Engineer: The target is a rhodanese domain-containing protein from Clostridium: MSMGKISAEELRRKMDGNEKLVILDLRDEQAYREGHIEGAILISLSDISHDIEDIVQNKDETVCVYCYSGNKSARAAMMLEYLDYSNVCDLGGITNWSYDLKK

The starting antibody Fv, with its heavy chain (HC) and light chain (LC) each numbered sequentially, is: VH: EVQLVQSGAEVKKPGSSVKVSCKASGGSFSFSLISWVRQAPGQGLEWMGVIHPLARDINYAQKFQGRVTITADESTSTAYMELSSLRSEDTAVYYCAREPLAKGSAISWGQGTLVTVSS VL: NFMLTQPHSVSESPGKTVTISCTRSSGSIRSNPVQWYQQRPGSAPTTVIYENNKRPSGVPDRFSGSIDSSSNSASLTISGLKTEDEADYYCQSYDRSTFAVVFGGGTKLTVL

Backbone model:
Amino acid sequence: MSMGKISAEELRRKMDGNEKLVILDLRDEQAYREGHIEGAILISLSDISHDIEDIVQNKDETVCVYCYSGNKSARAAMMLEYLDYSNVCDLGGITNWSYDLKK
Amino acid sequence: EVQLVQSGAEVKKPGSSVKVSCKASGGSFSFSLISWVRQAPGQGLEWMGVIHPLARDINYAQKFQGRVTITADESTSTAYMELSSLRSEDTAVYYCAREPLAKGSAISWGQGTLVTVSS
Amino acid sequence: NFMLTQPHSVSESPGKTVTISCTRSSGSIRSNPVQWYQQRPGSAPTTVIYENNKRPSGVPDRFSGSIDSSSNSASLTISGLKTEDEADYYCQSYDRSTFAVVFGGGTKLTVL
């Protein structure tokens, strides 16, 4: 299993390879609407503990997280690991993403 | 097992503030929700607000918005609730309650802190 | 927001069974887990049921919780009533949209 940081290139590769994964956007709704990583699900850090099991029922599924600057995504990764998600990847801030964004 | 120990009883004058502490032991403080709940004499439980220390997120009951401040110090595993502009109707026992983020564990309660507001 | 409605009081004889209801006013009772707390006079609440029907360690198995979707309610059932069961009982759930904790009004159980 892969724990910790993931690069934008590695995440792009997983997406291009049609790997089964869930991407979580931890920013606010306005930032999400202005541009987000393709397929990302908007969720706040405080909602993860309540909602993640409804979104990602298989705890072995890859879950990638990102936020604006990396602070929230690191805490989200810690929370997901505490909740027994075994394959958590932290992209950090969206500023690390050099590819197209969706609206 | 998580134990919650609260600060001692206080007697306050109207218009002042009170700050109650709630120290957690025996569990991970950061992976918890800490709620504050009060109970006036002869009355039911009244939720005041909650803090999610890891998310750094706080939500207050509308009734207390503007008068209550909830904080947490992760280094000491202690949550605080401060209620300002005290009135006689704020006389109550104030409880902290800890809910773990992971399922499968029960909510723990502190022993309560009596705050008496009298002139 | 929703309310949780409990009867104000219930009473029953030692050895018998009592059921305390907790009806949710809007949205499904199944949307959020229900907890039950016991509070004796002068004491802090203690959890007797969490996650609808689970008992914490040390709570006797004569305490049970259930959910009924058709009446949109939760129930706490106490069988083999003992005099020490005399207390106030609160149900609790929460509203995920606001992170509000919602308590029922409480039920005074008298064991006669």
């Amino acid at each position: 299993m892969s724990m910790g940081k993931i690069s934008a290139e590695e995440l792009r590769r997983k997406m291009d390879g049609n790997e089964k994964l869930v991407i979580l956007d931890l920013r606010d709704e306005q930032a999400y609407r202005e541009g987000h990583i393709e397929g990302a699900i908007l969720i706040s850090l405080s909602d993860i503990s309540h909602d993640i099991e409804d979104i990602v029922q298989n705890k072995d599924e890859t879950v990638c997280v990102y936020c604006y600057s990396g602070n929230k995504s690191a805490r989200a990764a810690m929370m997901l690991e505490y909740l027994d998600y075994s394959n958590v990847c932290d992209l950090g801030g969206i500023t690390n993403w050099s590819y197209d964004l969706k609206k | 097992e998580v134990q919650l120990v609260q600060s001692g009883a206080e007697v306050k004058k109207p218009g002042s503030s009170v700050k109650v502490s709630c120290k957690a032991s025996g569990g991970s403080f950061s992976f918890s929700l800490i709620s504050w709940v009060r109970q006036a004499p002869g009355q039911g439980l009244e939720w005041m607000g909650v803090i999610h220390p890891l998310a750094r997120d706080i939500n207050y009951a509308q009734k207390f918005q503007g008068r209550v401040t909830i904080t947490a110090d992760e280094s000491t595993s202690t949550a605080y609730m401060e209620l300002s502009s005290l009135r006689s109707e704020d006389t109550a026992v104030y409880y902290c309650a800890r809910e773990p983020l992971a399922k499968g564990s029960a909510i723990s309660w502190g022993q309560g802190t009596l705050v008496t507001v009298s002139s | 927001n929703f309310m949780l409605t409990q009867p104000h009081s219930v009473s029953e004889s030692p050895g018998k069974t009592v059921t305390i209801s907790c009806t949710r006013s809007s949205g499904s009772i199944r949307s959020n887990p229900v907890q039950w707390y016991q509070q004796r006079p002068g004491s802090a609440p203690t959890t007797v049921i969490y996650e609808n029907n689970k008992r914490p360690s040390g709570v006797p198995d004569r305490f049970s919780g259930s959910i009924d979707s058709s009446s949109n309610s939760a129930s706490l059932t106490i069988s083999g009533l003992k005099t020490e069961d005399e207390a106030d009982y609160y149900c609790q759930s929460y509203d995920r949209s606001t992170f509000a904790v919602v308590f029922g009004g409480g039920t005074k159980l008298t064991v006669l």

Analyst: All structures and binding changes here are computed predictions, and none is confirmed by measurement.

Engineer: Might the variant with L to Q at HC position 54 be expected to bind the target more poorly?

Analyst: Yes, far poorer binding is expected. HC L54, in CDR-H2, lies against target R75 and M79, and its backbone hydrogen-bonds to R75. With glutamine, the binder cannot be placed reliably. A polar amide is probably a poor substitute for leucine against methionine and the hydrocarbon stem of arginine.

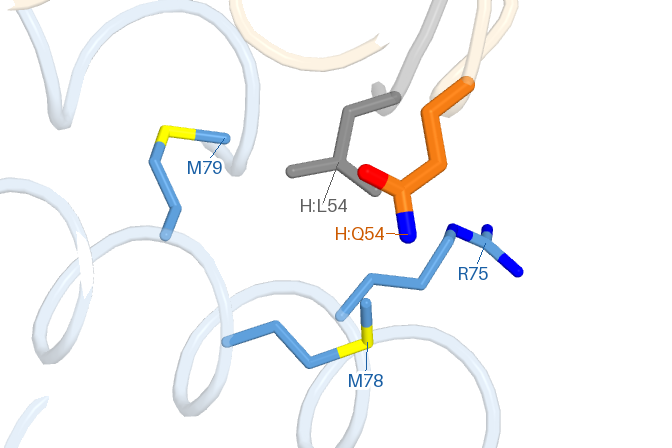
L to Q at HC position 54 is overlaid on the parent pose, with the old side chain gray, the new one orange and target R75, M78 and M79 blue. These views use one predicted model apiece and draw its polar contacts as dashes; a bond that most other predictions lack is treated as absent in the text.

Engineer: Tell me what A to D at HC position 55 does to affinity.

Analyst: It lowers predicted affinity sharply. HC A55, also in CDR-H2, nestles against target L45 and S46, while the variant has no dependable bound arrangement. Aspartate adds both bulk and a charge that is costly to shield from water, and either could be unwelcome beside L45.

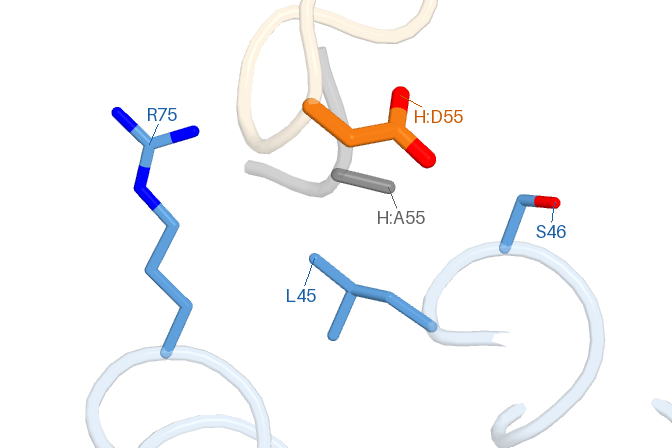
A to D at HC position 55 is shown with target L45, S46 and R75.

Engineer: Is binding lower or higher after F to E at HC position 31?

Analyst: Much lower, by prediction. In CDR-H1, HC F31 rests on target M78, M79 and Y82, a patch of methionine and aromatic surface well suited to a phenyl ring. The glutamate variant's placement is uncertain, but it likely gives up that packing and brings a charge to a largely nonpolar site.

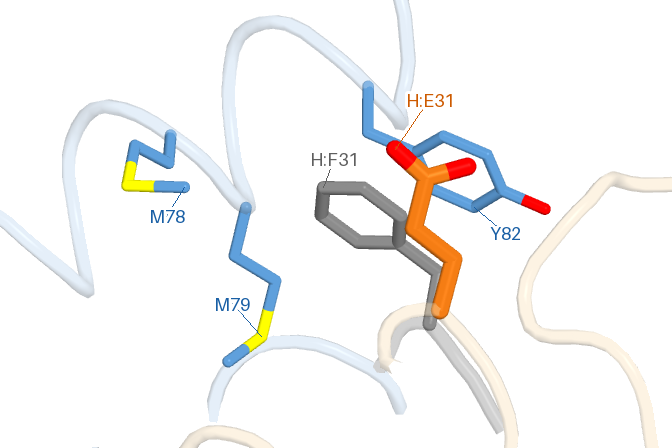
F to E at HC position 31 is overlaid on the parent pose beside target M78, M79 and Y82.

Engineer: Would you expect L to G at HC position 33 to weaken binding?

Analyst: Yes, a large loss is predicted. HC L33 in CDR-H1 only grazes target H50, yet with glycine no trustworthy pose emerges. So slight a contact does not explain the loss. The leucine may support the neighboring loops, whereas glycine would leave a gap and loosen the backbone.

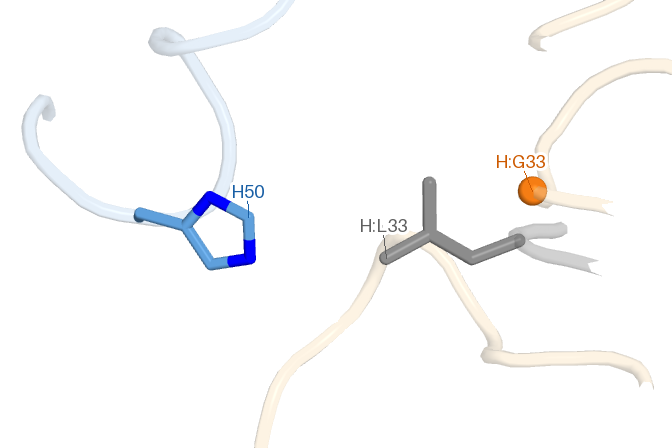
L to G at HC position 33 is shown with target H50.

Engineer: What does S to I at HC position 30 do to affinity?

Analyst: It raises predicted affinity, and this variant replaces the starting design as the parent sequence. HC S30 in CDR-H1 has no lasting contact with the target, while isoleucine just reaches target M78. The contact is light, but it plausibly extends the nonpolar surface beside HC F31.

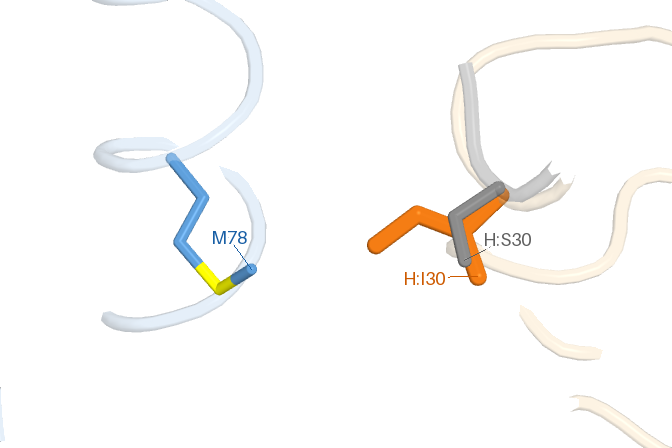
S to I at HC position 30 is shown with target M78.

Engineer: Is binding lower or higher after P to L at HC position 53?

Analyst: Higher in the prediction, so the mutation joins the parent sequence. HC P53 in CDR-H2 makes no steady contact, whereas the backbone of L53 hydrogen-bonds to target R75. Relative to the parent, HC F31 picks up packing with target M79, HC L54 reaches target L45, and HC framework residue E74 forms a salt bridge with R75.

In exchange, HC D57 loses its hydrogen bond to target S46, HC L101 its packing against target S49, and HC K103 its salt bridge to target E53. Replacing the rigid proline with leucine may let the loop settle differently, so the benefit seems to involve a wider rearrangement.

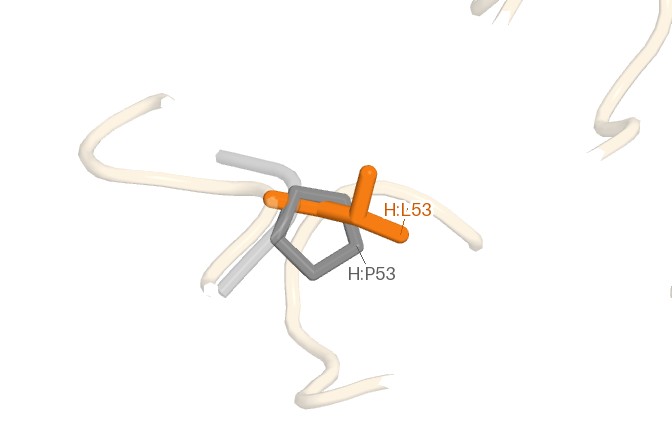
P to L at HC position 53 is shown with no target residue near enough to draw.

Engineer: Might R to L at LC position 96 be expected to give poorer binding?

Analyst: Yes, poorer binding is expected. In the parent sequence, LC R96 of CDR-L3 lies against target H50 and hydrogen-bonds to it. Leucine keeps neither interaction, presumably because its side chain is shorter and has no hydrogen-bonding group.

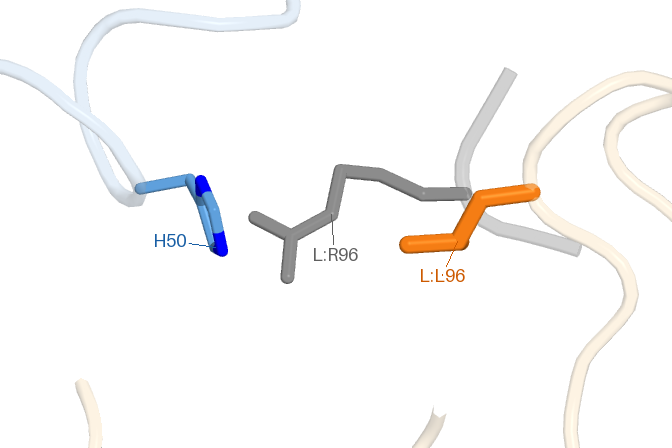
R to L at LC position 96 is shown with target H50.

Engineer: Tell me how R to G at HC position 56 affects affinity.

Analyst: It lowers the computed affinity. HC R56 in CDR-H2 sits near target R75, another positive charge, and glycine makes no stable contact. Removing a repulsion would ordinarily help, so the contacts do not explain this result. One possibility is that glycine makes the loop too flexible.

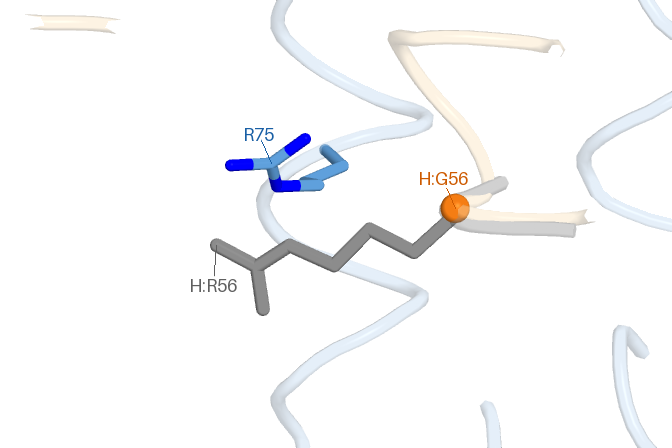
R to G at HC position 56 is shown with target R75.

Engineer: Does binding go down or up with S to I at HC position 28?

Analyst: It is predicted to go up, and the mutation is carried into the parent sequence. HC S28 in CDR-H1 only brushes target Y82, whereas isoleucine packs against it. The larger, branched hydrocarbon probably covers the tyrosine ring better, adding to the patch that HC F31 already engages.

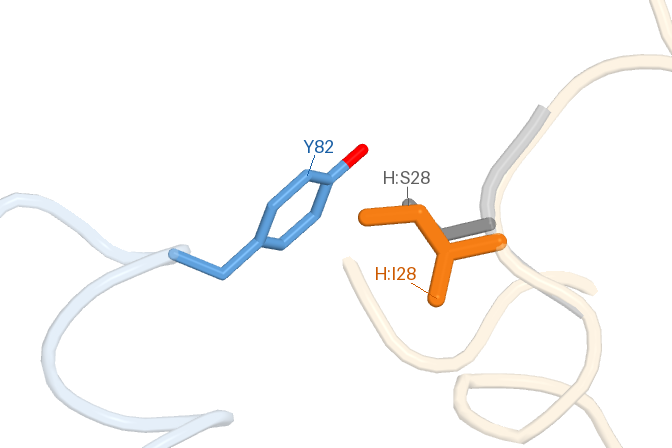
S to I at HC position 28 is shown with target Y82.

Engineer: Should the variant with D to N at HC position 57 bind more poorly?

Analyst: No, predicted binding is similar, and the parent sequence keeps aspartate. Either residue at this CDR-H2 position only skims target S46, which suggests that the charge matters little in this parent. HC A102 gains contact with target Y82, without an evident benefit.

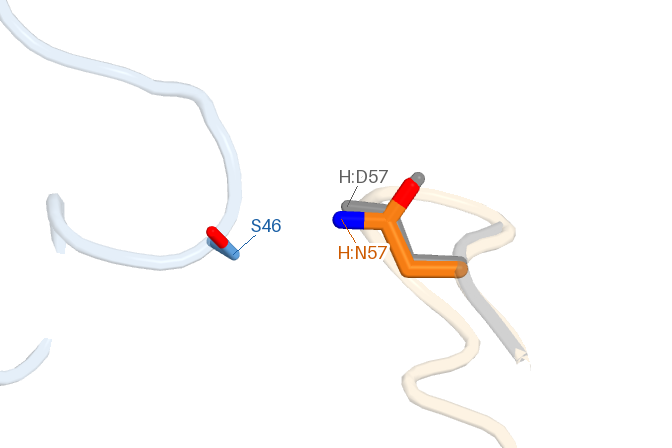
D to N at HC position 57 is shown with target S46.

Engineer: Tell me what K to R at HC position 103 does to affinity.

Analyst: It leaves predicted affinity about the same, so lysine stays. HC K103 in CDR-H3 lightly touches target H50, and arginine instead makes a glancing contact with target E53. Both are long and positive, and neither forms a salt bridge in this setting, which may be why the swap matters so little.

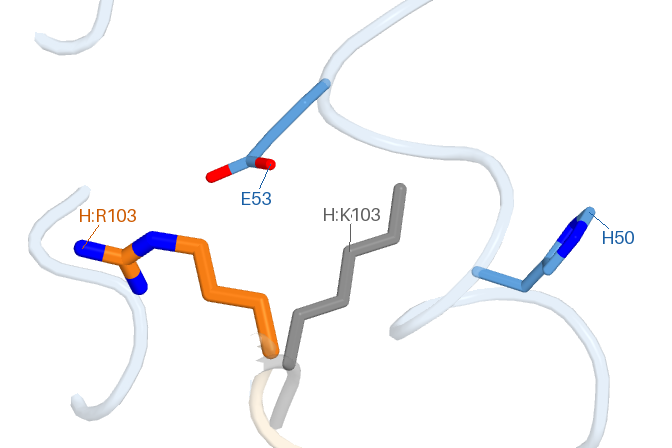
K to R at HC position 103 is shown with target H50 and E53.

Engineer: Is binding lower or higher after R to D at LC position 30?

Analyst: Neither; it is modelled as essentially the same, and the mutation is not kept. This CDR-L1 position has no persistent contact with the target as either arginine or aspartate. Even a charge reversal seems tolerated here.

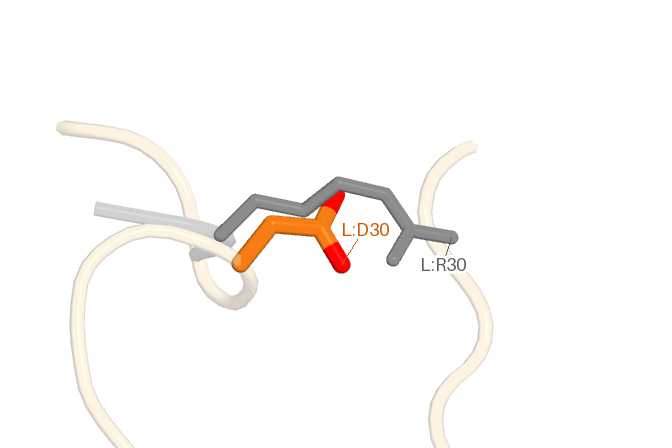
R to D at LC position 30 is shown with no target residue close enough to include.

Engineer: Might R to P at HC position 56 be expected to weaken binding?

Analyst: Yes, weaker binding is expected. Proline removes the positive charge near target R75 and makes no steady contact of its own. The adjacent HC A55 loses its packing against target L45, although HC A102 gains some with target Y82. Proline's restricted backbone may distort this part of CDR-H2. As with glycine, removing the like charge brings no net gain.

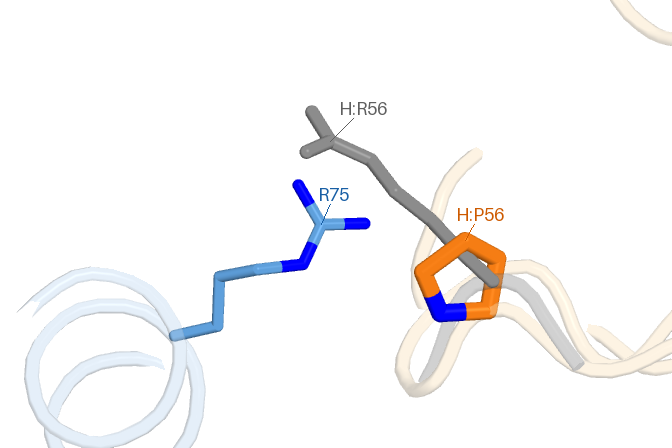
R to P at HC position 56 is shown with target R75.

Engineer: What happens to affinity with N to D at LC position 32?

Analyst: It is essentially unchanged in the prediction, and the parent sequence stays as it is. Neither residue at this CDR-L1 position engages the target consistently, so the new charge apparently has no partner there. HC A102 again meets target Y82 with no clear effect.

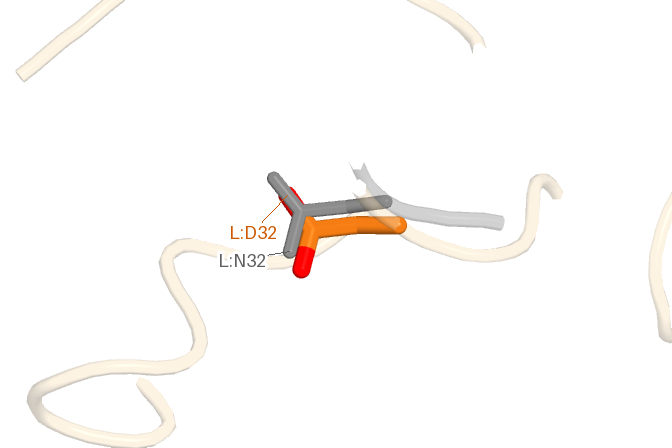
N to D at LC position 32 is shown with no target residue within drawing range.

Engineer: Is binding weaker or stronger after L to W at HC position 53?

Analyst: Far weaker, by prediction. The backbone hydrogen bond to target R75 disappears, and tryptophan finds no stable contact. In CDR-H1, HC I28 loses its packing with target Y82, and HC F31 with target M78 and M79. HC D57 regains its hydrogen bond to target S46, and HC L101 and A102 settle against target S49 and Y82 respectively, but these do not compensate.

The bulky ring probably shifts the loops away from the nonpolar patch. Since leucine is predicted to beat both proline and tryptophan, fit appears to matter more here than hydrophobicity alone.

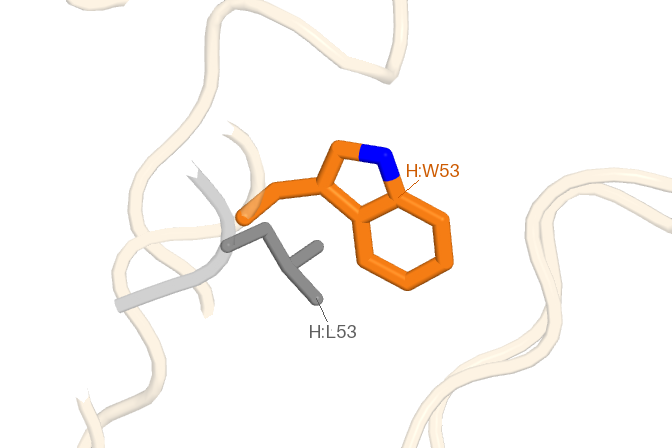
L to W at HC position 53 is shown with no target residue near enough to draw.

Engineer: Would you expect poorer binding from R to K at HC position 56?

Analyst: No, similar binding is expected, and arginine is retained. Lysine keeps a positive charge near target R75. Taken with glycine and proline, this suggests that the position suits a long, positive side chain, or simply one with ordinary backbone preferences. These variants cannot separate those explanations.

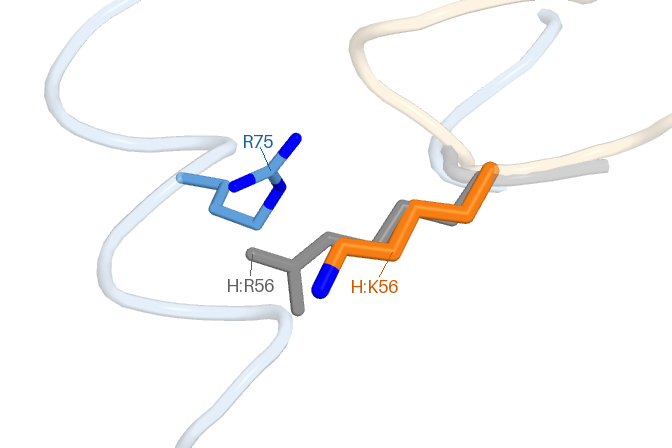
R to K at HC position 56 is shown with target R75.

Engineer: Tell me what L to T at HC position 101 does to affinity.

Analyst: It lowers predicted affinity. HC L101 in CDR-H3 hydrogen-bonds through its backbone to target S49 and leans on target M79. Threonine keeps the hydrogen bond but loses the packing, so the shorter, more polar side chain probably fails to cover the methionine.

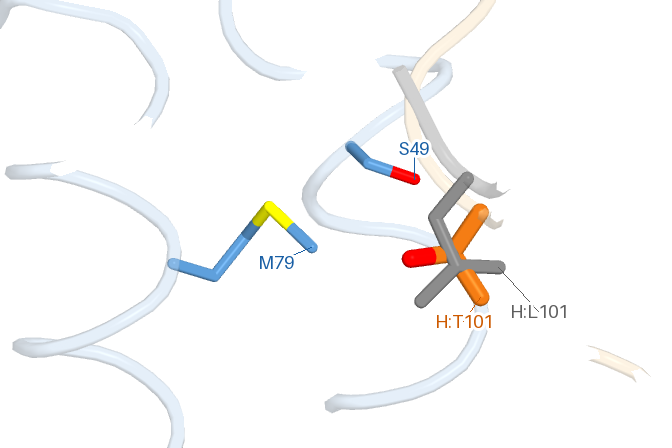
L to T at HC position 101 is shown with target S49 and M79.

Engineer: Which sequence ranks best overall?

Analyst: The one combining S to I at HC position 28, S to I at HC position 30 and P to L at HC position 53. It is predicted to bind far better than the start, and its interface is modelled with confidence: VH: EVQLVQSGAEVKKPGSSVKVSCKASGGIFIFSLISWVRQAPGQGLEWMGVIHLLARDINYAQKFQGRVTITADESTSTAYMELSSLRSEDTAVYYCAREPLAKGSAISWGQGTLVTVSS VL: NFMLTQPHSVSESPGKTVTISCTRSSGSIRSNPVQWYQQRPGSAPTTVIYENNKRPSGVPDRFSGSIDSSSNSASLTISGLKTEDEADYYCQSYDRSTFAVVFGGGTKLTVL

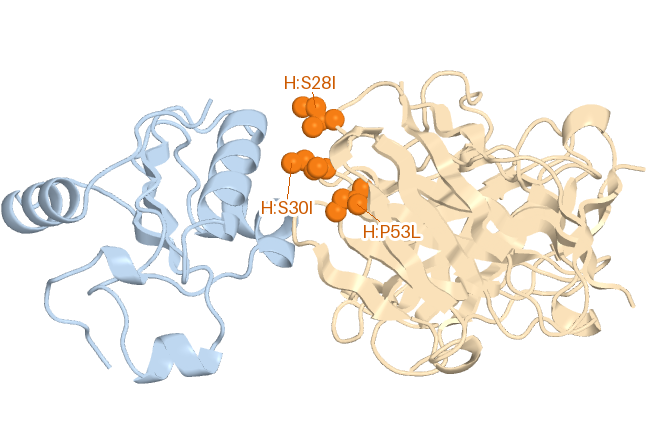
The whole final complex is shown with the target pale blue, the binder pale orange and the side chains that differ from the start as orange spheres.

Engineer: What does this target want from a binder?

Analyst: The predictions favor nonpolar cover over the helical patch of target M78, M79 and Y82. That means an aromatic ring at HC 31, isoleucines at HC 28 and 30, and leucines at HC 54 and 101. Beside target L45 and S46, they favor the small HC A55, with HC H52 hydrogen-bonding to the S46 backbone.

Polar contacts flank this patch. With leucine at HC 53, target R75 hydrogen-bonds to the backbones of HC L53 and L54 and pairs with HC E74. Arginine is favored at LC 96, where in the final complex it lies against target H50 and forms salt bridges with target D47 and D51. Arginine or lysine serves at HC 56, and the mutations tried at HC 57 and 103 and LC 30 and 32 make little difference.

The predictions argue against polar replacements at HC 54 and 101, acidic ones at HC 31 and 55, and leucine at LC 96. They also disfavor glycine at HC 33, glycine or proline at HC 56, and proline or tryptophan at HC 53, positions whose side chains have little direct contact with the target but may hold the binding loops in shape.